# Minibinder design against a Lactobacillaceae GntR family transcriptional regulator

Target sequence: MEFKDNIPIYLQIEDLIRNNIVNNEYHLGDKIPSVRELSLELSVNINTVQKAISNLVDDGIVITKRGQGNFVTEDVSVIDKLRDDQIHEIVEEMYYALSALNLDNDQIISKVKTYIEKKGELKNGKRNRNKGFIIQ

Starting binder: DEIESALFIAKNNPGPRGARLFIRELRHAIKRGRKATPTQKEKIINHARRLIEKGVEDAEEVLREFKASQ

Here is the predicted structure of the unmutated complex.
Amino acid sequence: MEFKDNIPIYLQIEDLIRNNIVNNEYHLGDKIPSVRELSLELSVNINTVQKAISNLVDDGIVITKRGQGNFVTEDVSVIDKLRDDQIHEIVEEMYYALSALNLDNDQIISKVKTYIEKKGELKNGKRNRNKGFIIQ
Amino acid sequence: DEIESALFIAKNNPGPRGARLFIRELRHAIKRGRKATPTQKEKIINHARRLIEKGVEDAEEVLREFKASQ
């Protein structure tokens, strides 16, 4: 795995674990890999992994059970908020990026709408005429 | 420490991800009782004010909490 240089590695590990929870790689109450296992899997210093886990515990996302390890919270509202936060972040990054290209709000909405309509057409027309010609 | 991390994020990440990570780290610093040097405190306050001017959600609250924690 490759980490960005402009963000502390432990924050990137936190976001990796958050993403695994939101995308259902980890479920409510699941045991997450140990600090040692994560350190090996990610090729990251154990202290850096421990800091990431400590932050997730402080945020209520991860629960430490003494002698048993670290677990995803069983609190559904915490996981629902995580998902909502991730959706918000995606929309924010999209808005920021498109605004930097000098699109105004109406242009952004139009571009997103057109893209979504095109994807709906592709789903409905699994045998798109253009794709049928190309396959040959 | 989380204060040094927040300042590193602020310097290197001008977009909304940087703003979110700055606020998240500052909250951790507050919860853990971290104390900023006078120079660090000034930089944190100045950056949080810039985020408030940009309309970043939670920036005003975290600045208030940070000042109270110092």

All structures and effects on binding described here come from computation, not experiment.

Design 1. The starting binder, the initial reference, receives p.Gly15Ile, p.Arg24Asn and p.Arg32Leu. Its loop residue Gly15 grazes target Tyr96. In helix 2, Arg24 forms salt bridges with target Glu14 and Asp15 beside the like-charged Arg18, while Arg32 bonds to target Asn55 and Asp58 near Lys51. Predicted binding is essentially unchanged, and the reference stays. No new side chain makes steady contact. Each arginine sat near both charges, so lost attraction may be offset by relieved repulsion.

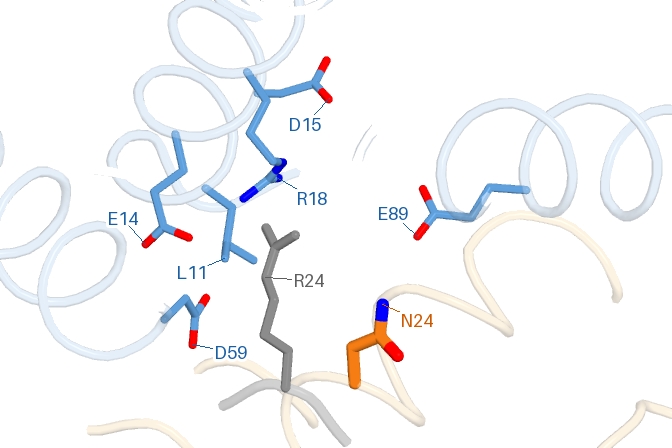
The change p.Arg24Asn near target Glu14, Asp15 and Arg18, with the old side chain gray, the new one orange and target residues blue. Here and below, any dashes link polar atoms that lie close in one sampled model; the text counts only contacts that most of the models share.

Design 2. The changes are p.Glu2Asp, p.Ile9Val, p.Arg17Tyr and p.Lys31Gly. In helix 1, Glu2 pairs with target Lys51, and Ile9 rests on target Pro8 and Leu11. Arg17 contacts target Ile7, Asp15 and Glu93, and Lys31 bonds to the backbone of target Asp58. The prediction is about level, so nothing is adopted. Gly31 loses its contact, but Asp2 keeps the salt bridge, Val9 still meets target Pro8, and Tyr17 hydrogen-bonds to target Asp15. These similar contacts probably explain the tolerance.

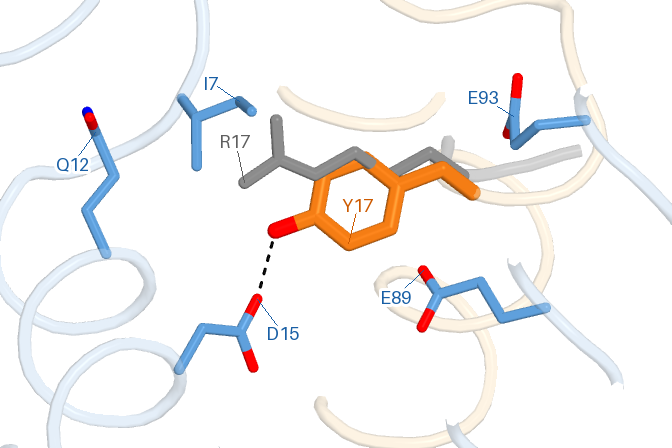
The change p.Arg17Tyr with target Ile7, Asp15 and Glu93.

Design 3. This design combines p.Phe8Ala, p.Glu25Asp and p.Lys31Asn. Phe8 lies against target Asn6 and Pro8, Glu25 hydrogen-bonds to target Tyr10 and touches Leu11, and Lys31 reaches the target backbone at Asp58. The result is a large predicted loss, with no reliable placement of the binder. Removing the aromatic ring may cost important packing, though the other changes could contribute.

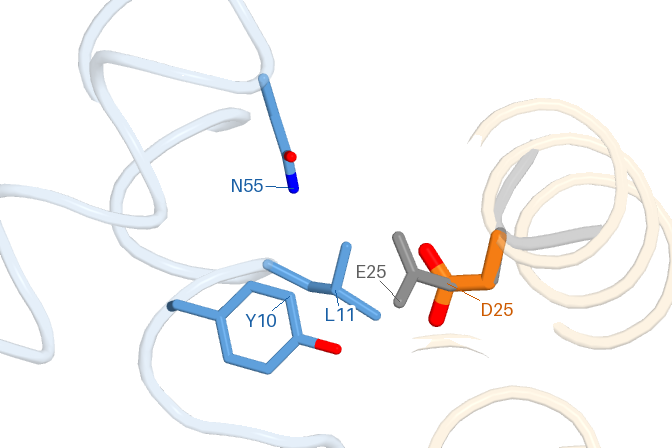
The change p.Glu25Asp, laid onto the reference's pose, near target Tyr10, Leu11 and Asn55.

Design 4. Here p.Glu2Phe, p.Leu21Ile and p.Arg32Glu replace the partners of target Lys51, Ile7, and Asn55 and Asp58, respectively. The binder is predicted to bind far worse, and its position becomes uncertain. Phenylalanine cannot form a salt bridge, and Glu32 could repel target Asp58; either might matter.

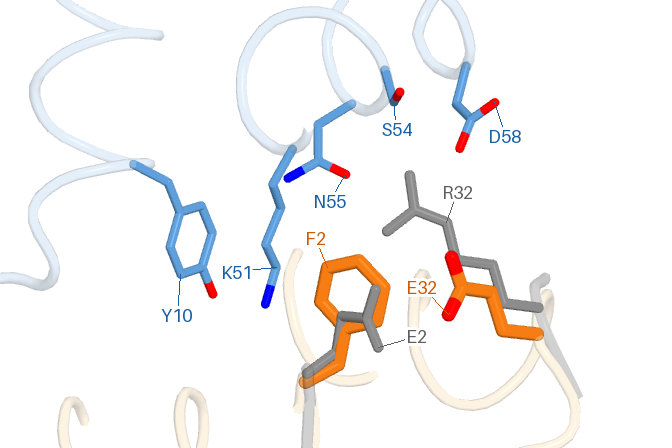
The changes p.Arg32Glu and p.Glu2Phe with target Tyr10, Lys51, Asn55 and Asp58.

Design 5. The binder takes p.Ser5Val, p.Arg20Glu and p.Glu25Asp. Ser5 and Glu25 both hydrogen-bond to target Tyr10, and Arg20, in helix 2, forms salt bridges with target Glu89 and Glu93. A large predicted loss follows, without a dependable model of the complex. Putting an acid against the target's glutamates is a plausible cause, as is losing the serine hydroxyl.

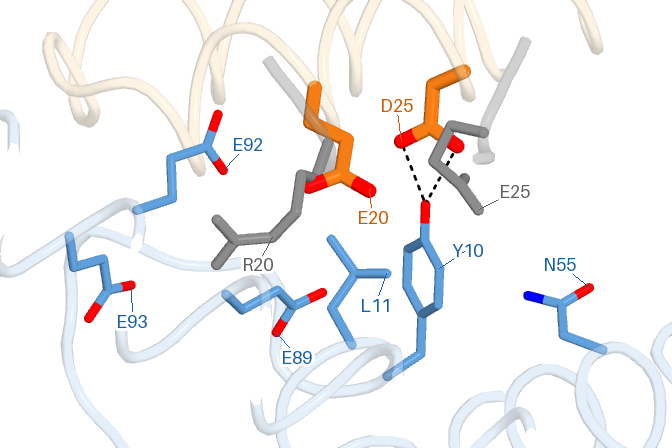
The changes p.Glu25Asp and p.Arg20Glu with target Tyr10, Leu11, Glu89 and Glu93.

Design 6. The changes p.Glu2Val, p.Phe8Gln and p.Leu21Met affect the salt bridge to target Lys51 and the packing on target Asn6, Pro8 and Ile7. This design is predicted to bind much worse, and no clear binding mode emerges. The target's Ile7–Pro8 loop may need well-fitted hydrophobic partners, but the missing acid at binder position 2 is another candidate.

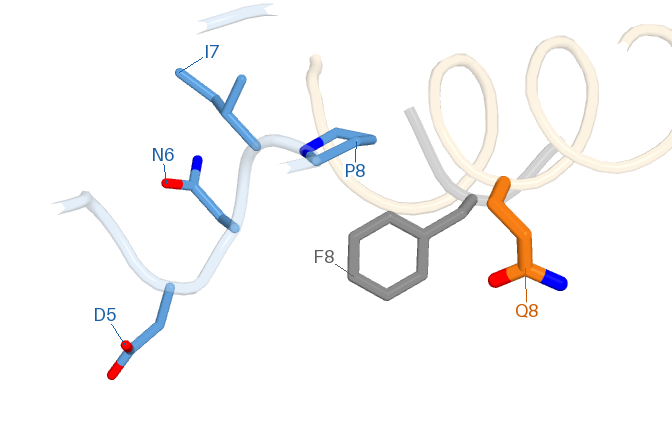
The change p.Phe8Gln beside target Asn6, Ile7 and Pro8.

Design 7. Helix 2 receives p.Arg17Leu, p.Arg20Ala and p.Glu25Lys. The arginines pair with target Asp15, Glu89 and Glu93, while Glu25 meets target Tyr10 and Leu11. The predicted loss is large, and the binder finds no settled position. Stripping both arginines probably leaves this acidic surface without suitable partners, although the effect of Lys25 cannot be separated.

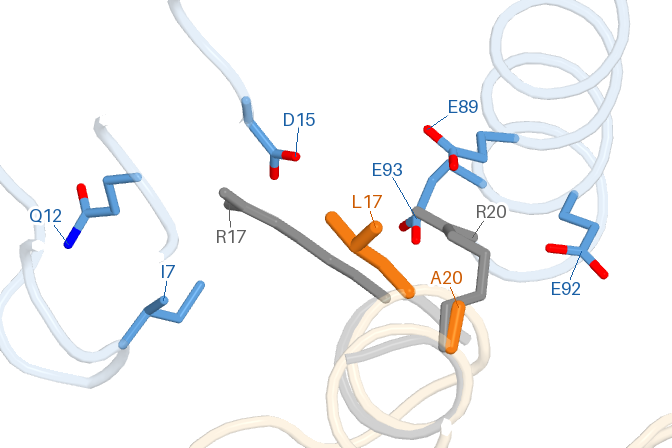
The changes p.Arg17Leu and p.Arg20Ala, laid onto the reference's pose, with target Ile7, Asp15, Glu89 and Glu93.

Design 8. This design carries p.Glu2Gly, p.Ser5Lys, p.Leu21Phe and p.His28Pro. The original residues contact, in order, target Lys51, Tyr10, Ile7, and Asn55 and Asp59. It is predicted to bind worse, with an unreliable pose. Proline may distort helix 2, and trading an acid for a base in helix 1 may be unfavorable near target Lys51.

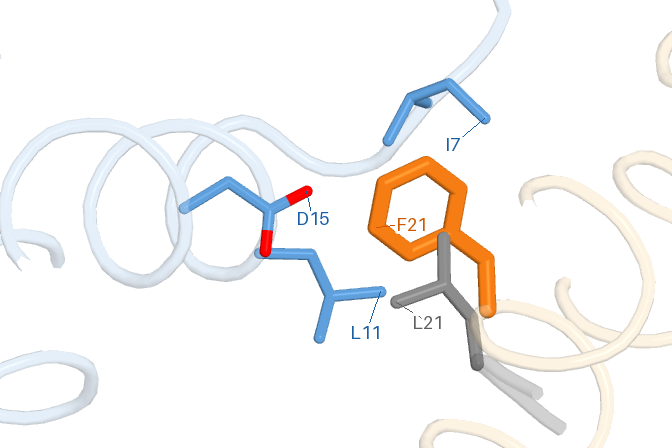
The change p.Leu21Phe with target Ile7, Leu11 and Asp15.

Design 9. The changes p.Asn12Tyr, p.Asn13Met and p.Pro16Trp lie around the binder's first loop. Asn12 brushes target Asn6, Asn13 hydrogen-bonds to that residue's side chain and backbone, and Pro16 sits against target Glu92, Glu93 and Tyr96. Predicted binding falls sharply, leaving no trustworthy pose. Methionine cannot reproduce the asparagine's hydrogen bonds, and the aromatic rings may be too bulky.

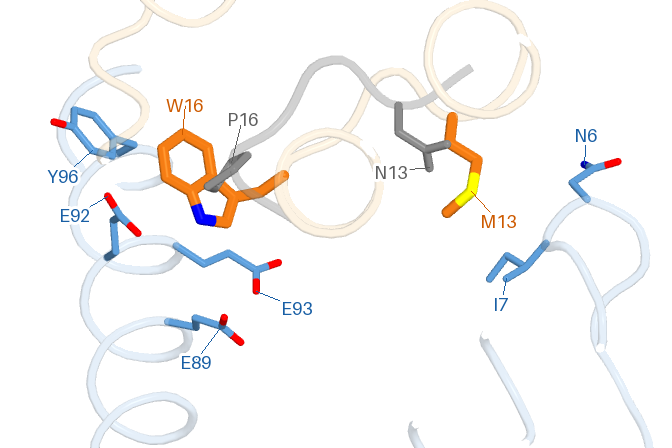
The changes p.Pro16Trp and p.Asn13Met with target Asn6, Glu92, Glu93 and Tyr96.

Design 10. Here p.Ser5Val, p.Asn12Ser, p.Asn13Ile and p.Arg20Lys alter the binder residues facing target Tyr10, Asn6, Glu89 and Glu93. Again there is a large predicted loss, and the binder cannot be placed with confidence. Val5 and Ile13 lack hydrogen-bonding side chains, and lysine may bridge several acids less well than arginine does.

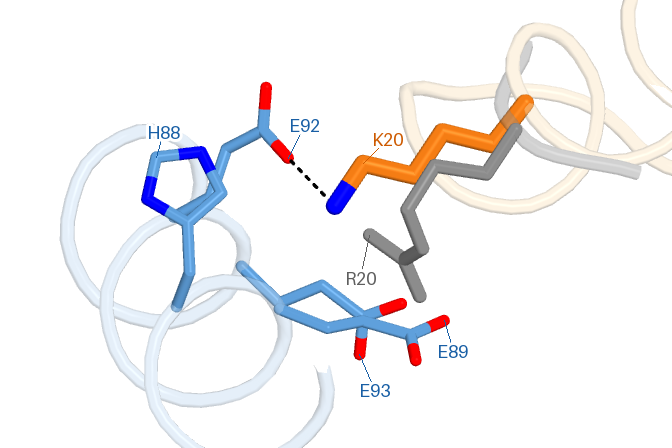
The change p.Arg20Lys with target Glu89, Glu92 and Glu93.

Design 11. The changes are p.Arg20Glu, p.Glu25Gly and p.Lys31Ala, at residues touching target Glu89 and Glu93, Tyr10 and Leu11, and Asp58, respectively. The design is predicted to bind far worse, with no convincing arrangement on the target. Charge reversal at position 20 is again suspect, and glycine may also loosen the helix.

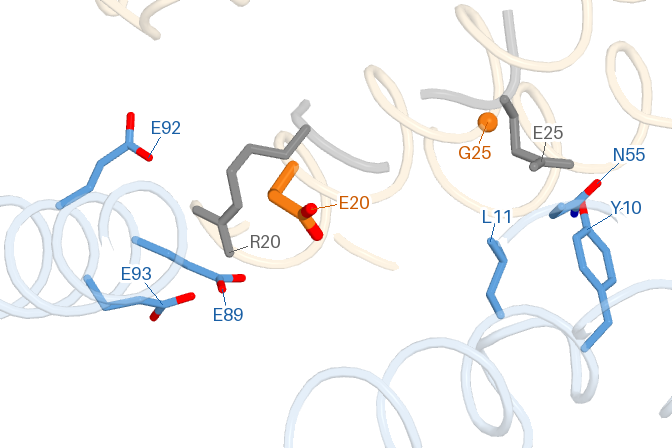
The changes p.Arg20Glu and p.Glu25Gly with target Tyr10, Leu11, Glu89 and Glu93.

Design 12. The binder takes p.Ile9Val, p.Pro16Leu and p.Lys31Arg. Ile9 touches target Pro8 and Leu11, Pro16 touches target Glu92, Glu93 and Tyr96, and Lys31 bonds to the backbone of target Asp58. This brings a predicted gain and becomes the reference. Val9 retains target Pro8, Leu16 lies against target Glu92 and Tyr96, and Arg31 rests on target Asp58 while forming a salt bridge with Asp59. Binder Arg20 adds a hydrogen bond to the backbone of target Glu89. The new charge pair and the leucine's packing may both help.

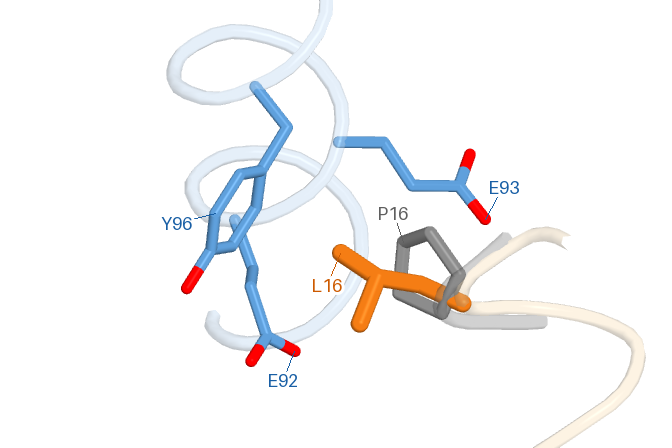
The change p.Pro16Leu with target Glu92, Glu93 and Tyr96.

Design 13. The new reference receives p.Ser5Asp, p.Arg32Lys and p.Lys54Gln. Ser5 bonds to target Tyr10, Arg32 bonds to target Asn55 and Asp58, and Lys54, in helix 3, has no steady contact. The outcome is a predicted loss, so the changes are dropped. Asp5 keeps target Tyr10 and adds Pro8, Lys32 keeps target Asn55 but loses Asp58, and Gln54 skims target Tyr96. These contacts do not clearly explain the decline.

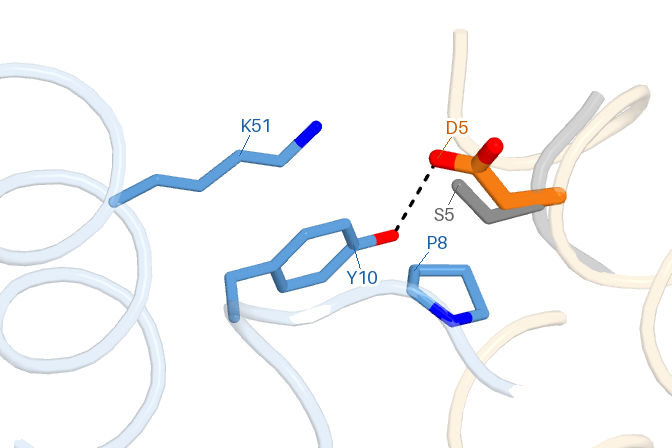
The change p.Ser5Asp with target Pro8, Tyr10 and Lys51.

Design 14. This design combines p.Arg20Glu, p.Glu25Val and p.Glu57Asp. Arg20 now engages target Glu89, Glu92 and Glu93. Glu25 touches target Tyr10 and Leu11 near the like-charged Glu14, and loop residue Glu57 hydrogen-bonds to target His88. It is predicted to bind worse and is set aside. Glu20 sits against target Glu89, Val25 retains only target Leu11, and Asp57 keeps its bond. Replacing salt bridges with repulsion is the likeliest cause.

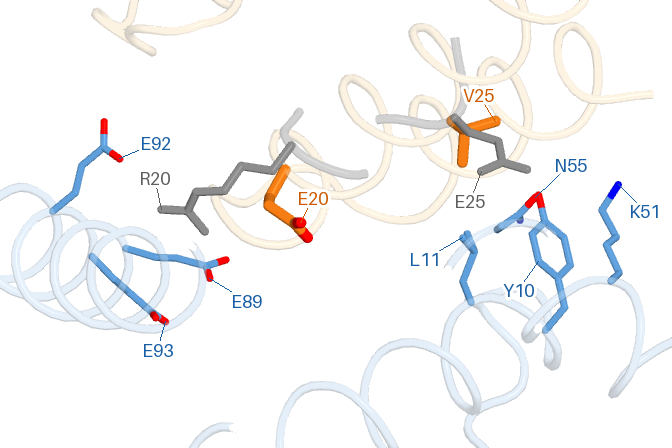
The changes p.Arg20Glu and p.Glu25Val with target Tyr10, Leu11, Glu89, Glu92 and Glu93.

Design 15. The changes are p.Ser5Asp, p.Glu25Ala and p.Arg32Lys. Ser5 and Glu25 share target Tyr10, with Glu25 also near target Leu11 and Glu14, while Arg32 contacts target Asn55 and Asp58. The binder is predicted to bind better and becomes the reference. Asp5 meets target Pro8 and Tyr10 and pairs with Lys51, Ala25 only brushes target Leu11, and Lys32 holds target Asn55. Binder His28 trades target Asp59 for Glu14, and binder Arg24 reaches the backbone of target Leu11. Design 13 shares two of these changes, suggesting that Ala25 helps, perhaps by removing an acid near target Glu14 while preserving the helix. That design also altered position 54, so the comparison is imperfect.

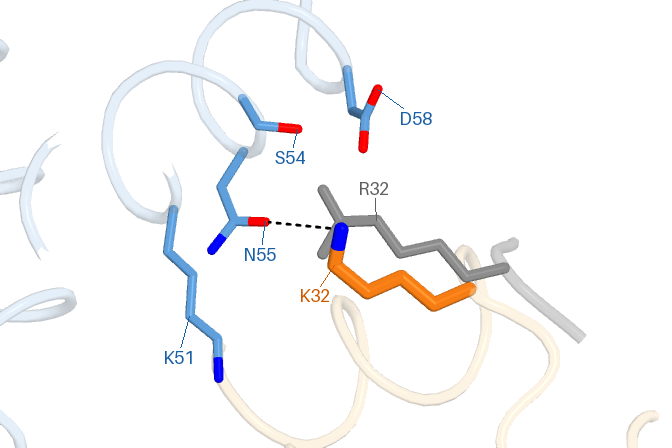
The change p.Arg32Lys with target Lys51, Asn55 and Asp58.

Design 16. Helix 3 and the following loop receive p.Asn46Ala, p.Glu53Ala, p.Lys54Gln and p.Asp58Gly. Of these binder residues, only Lys54 now contacts the target, through a backbone hydrogen bond to Tyr96. A predicted gain makes this the reference. Gln54 keeps that bond, and the others remain without steady contacts. Binder Arg20 gains packing on target Glu93, while Lys32 loses target Asn55. The contacts explain little; a steadier fold or less negative charge near an acidic target might contribute.

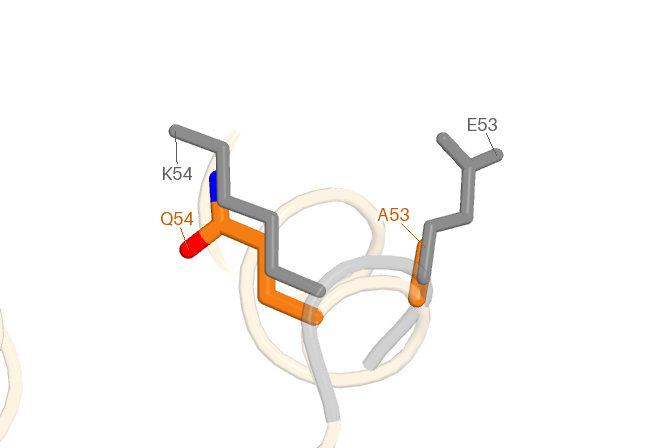
The binder changes p.Lys54Gln and p.Glu53Ala, with no target residue close enough to draw.

Design 17. The changes p.Lys11Arg, p.Arg50Lys and p.Lys67Leu fall in helices 1, 3 and 4, at positions without steady target contacts. Predicted binding stays about the same, and the reference is kept. The new residues also make no lasting contact, which probably explains the neutral result, although binder Lys32 regains its bond to target Asn55.

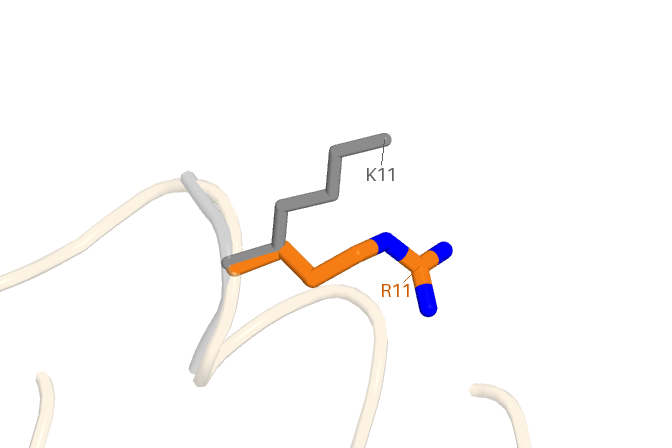
The binder change p.Lys11Arg, with no target residue close enough to draw.

Design 16 is the best overall, with a confidently modelled interface and a large predicted gain over the start. It carries the changes of designs 12, 15 and 16.

Final binder: DEIEDALFVAKNNPGLRGARLFIRALRHAIRKGRKATPTQKEKIIAHARRLIAQGVEGAEEVLREFKASQ

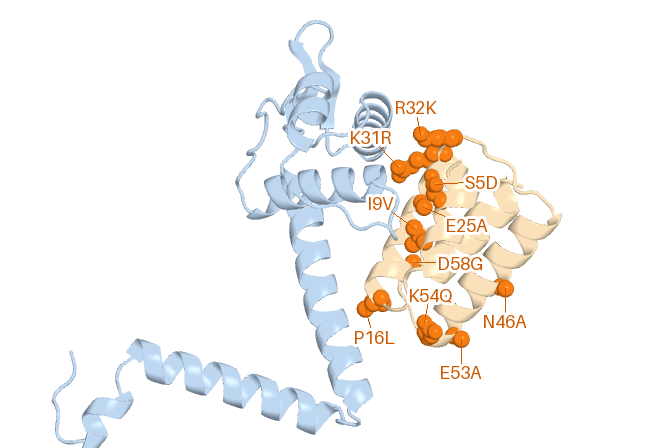
The final complex, with the target pale blue, the binder pale orange and side chains that differ from the start as orange spheres.

Because changes always come in groups, preferences at single positions are inferences. The predictions favor arginine at binder position 20, facing target Glu89, Glu92 and Glu93; every design replacing it, even with lysine, shows a predicted loss. Leucine suits neighboring position 16, and arginine at 31 pairs with target Asp59. Arg17 and Arg24 serve target Asp15 and, for Arg24, Glu14, but appear more replaceable.

Against the target's Asn6–Pro8 loop, the predictions favor keeping hydrophobic Phe8 and Leu21 and hydrogen-bonding Asn13. They favor acids at binder positions 2 and 5 toward target Lys51, with Asp5 also bonding to target Tyr10, in combination with a small alanine at 25. His28 supplies hydrogen bonds to target Glu14 and Asn55, and the binder's 54–57 segment reaches target Tyr96 and His88.

The predictions argue against an acid at binder position 20, loss of the acid at 2, nonpolar residues at 5 or 13, removal of the ring at 8, and proline in the middle of helix 2.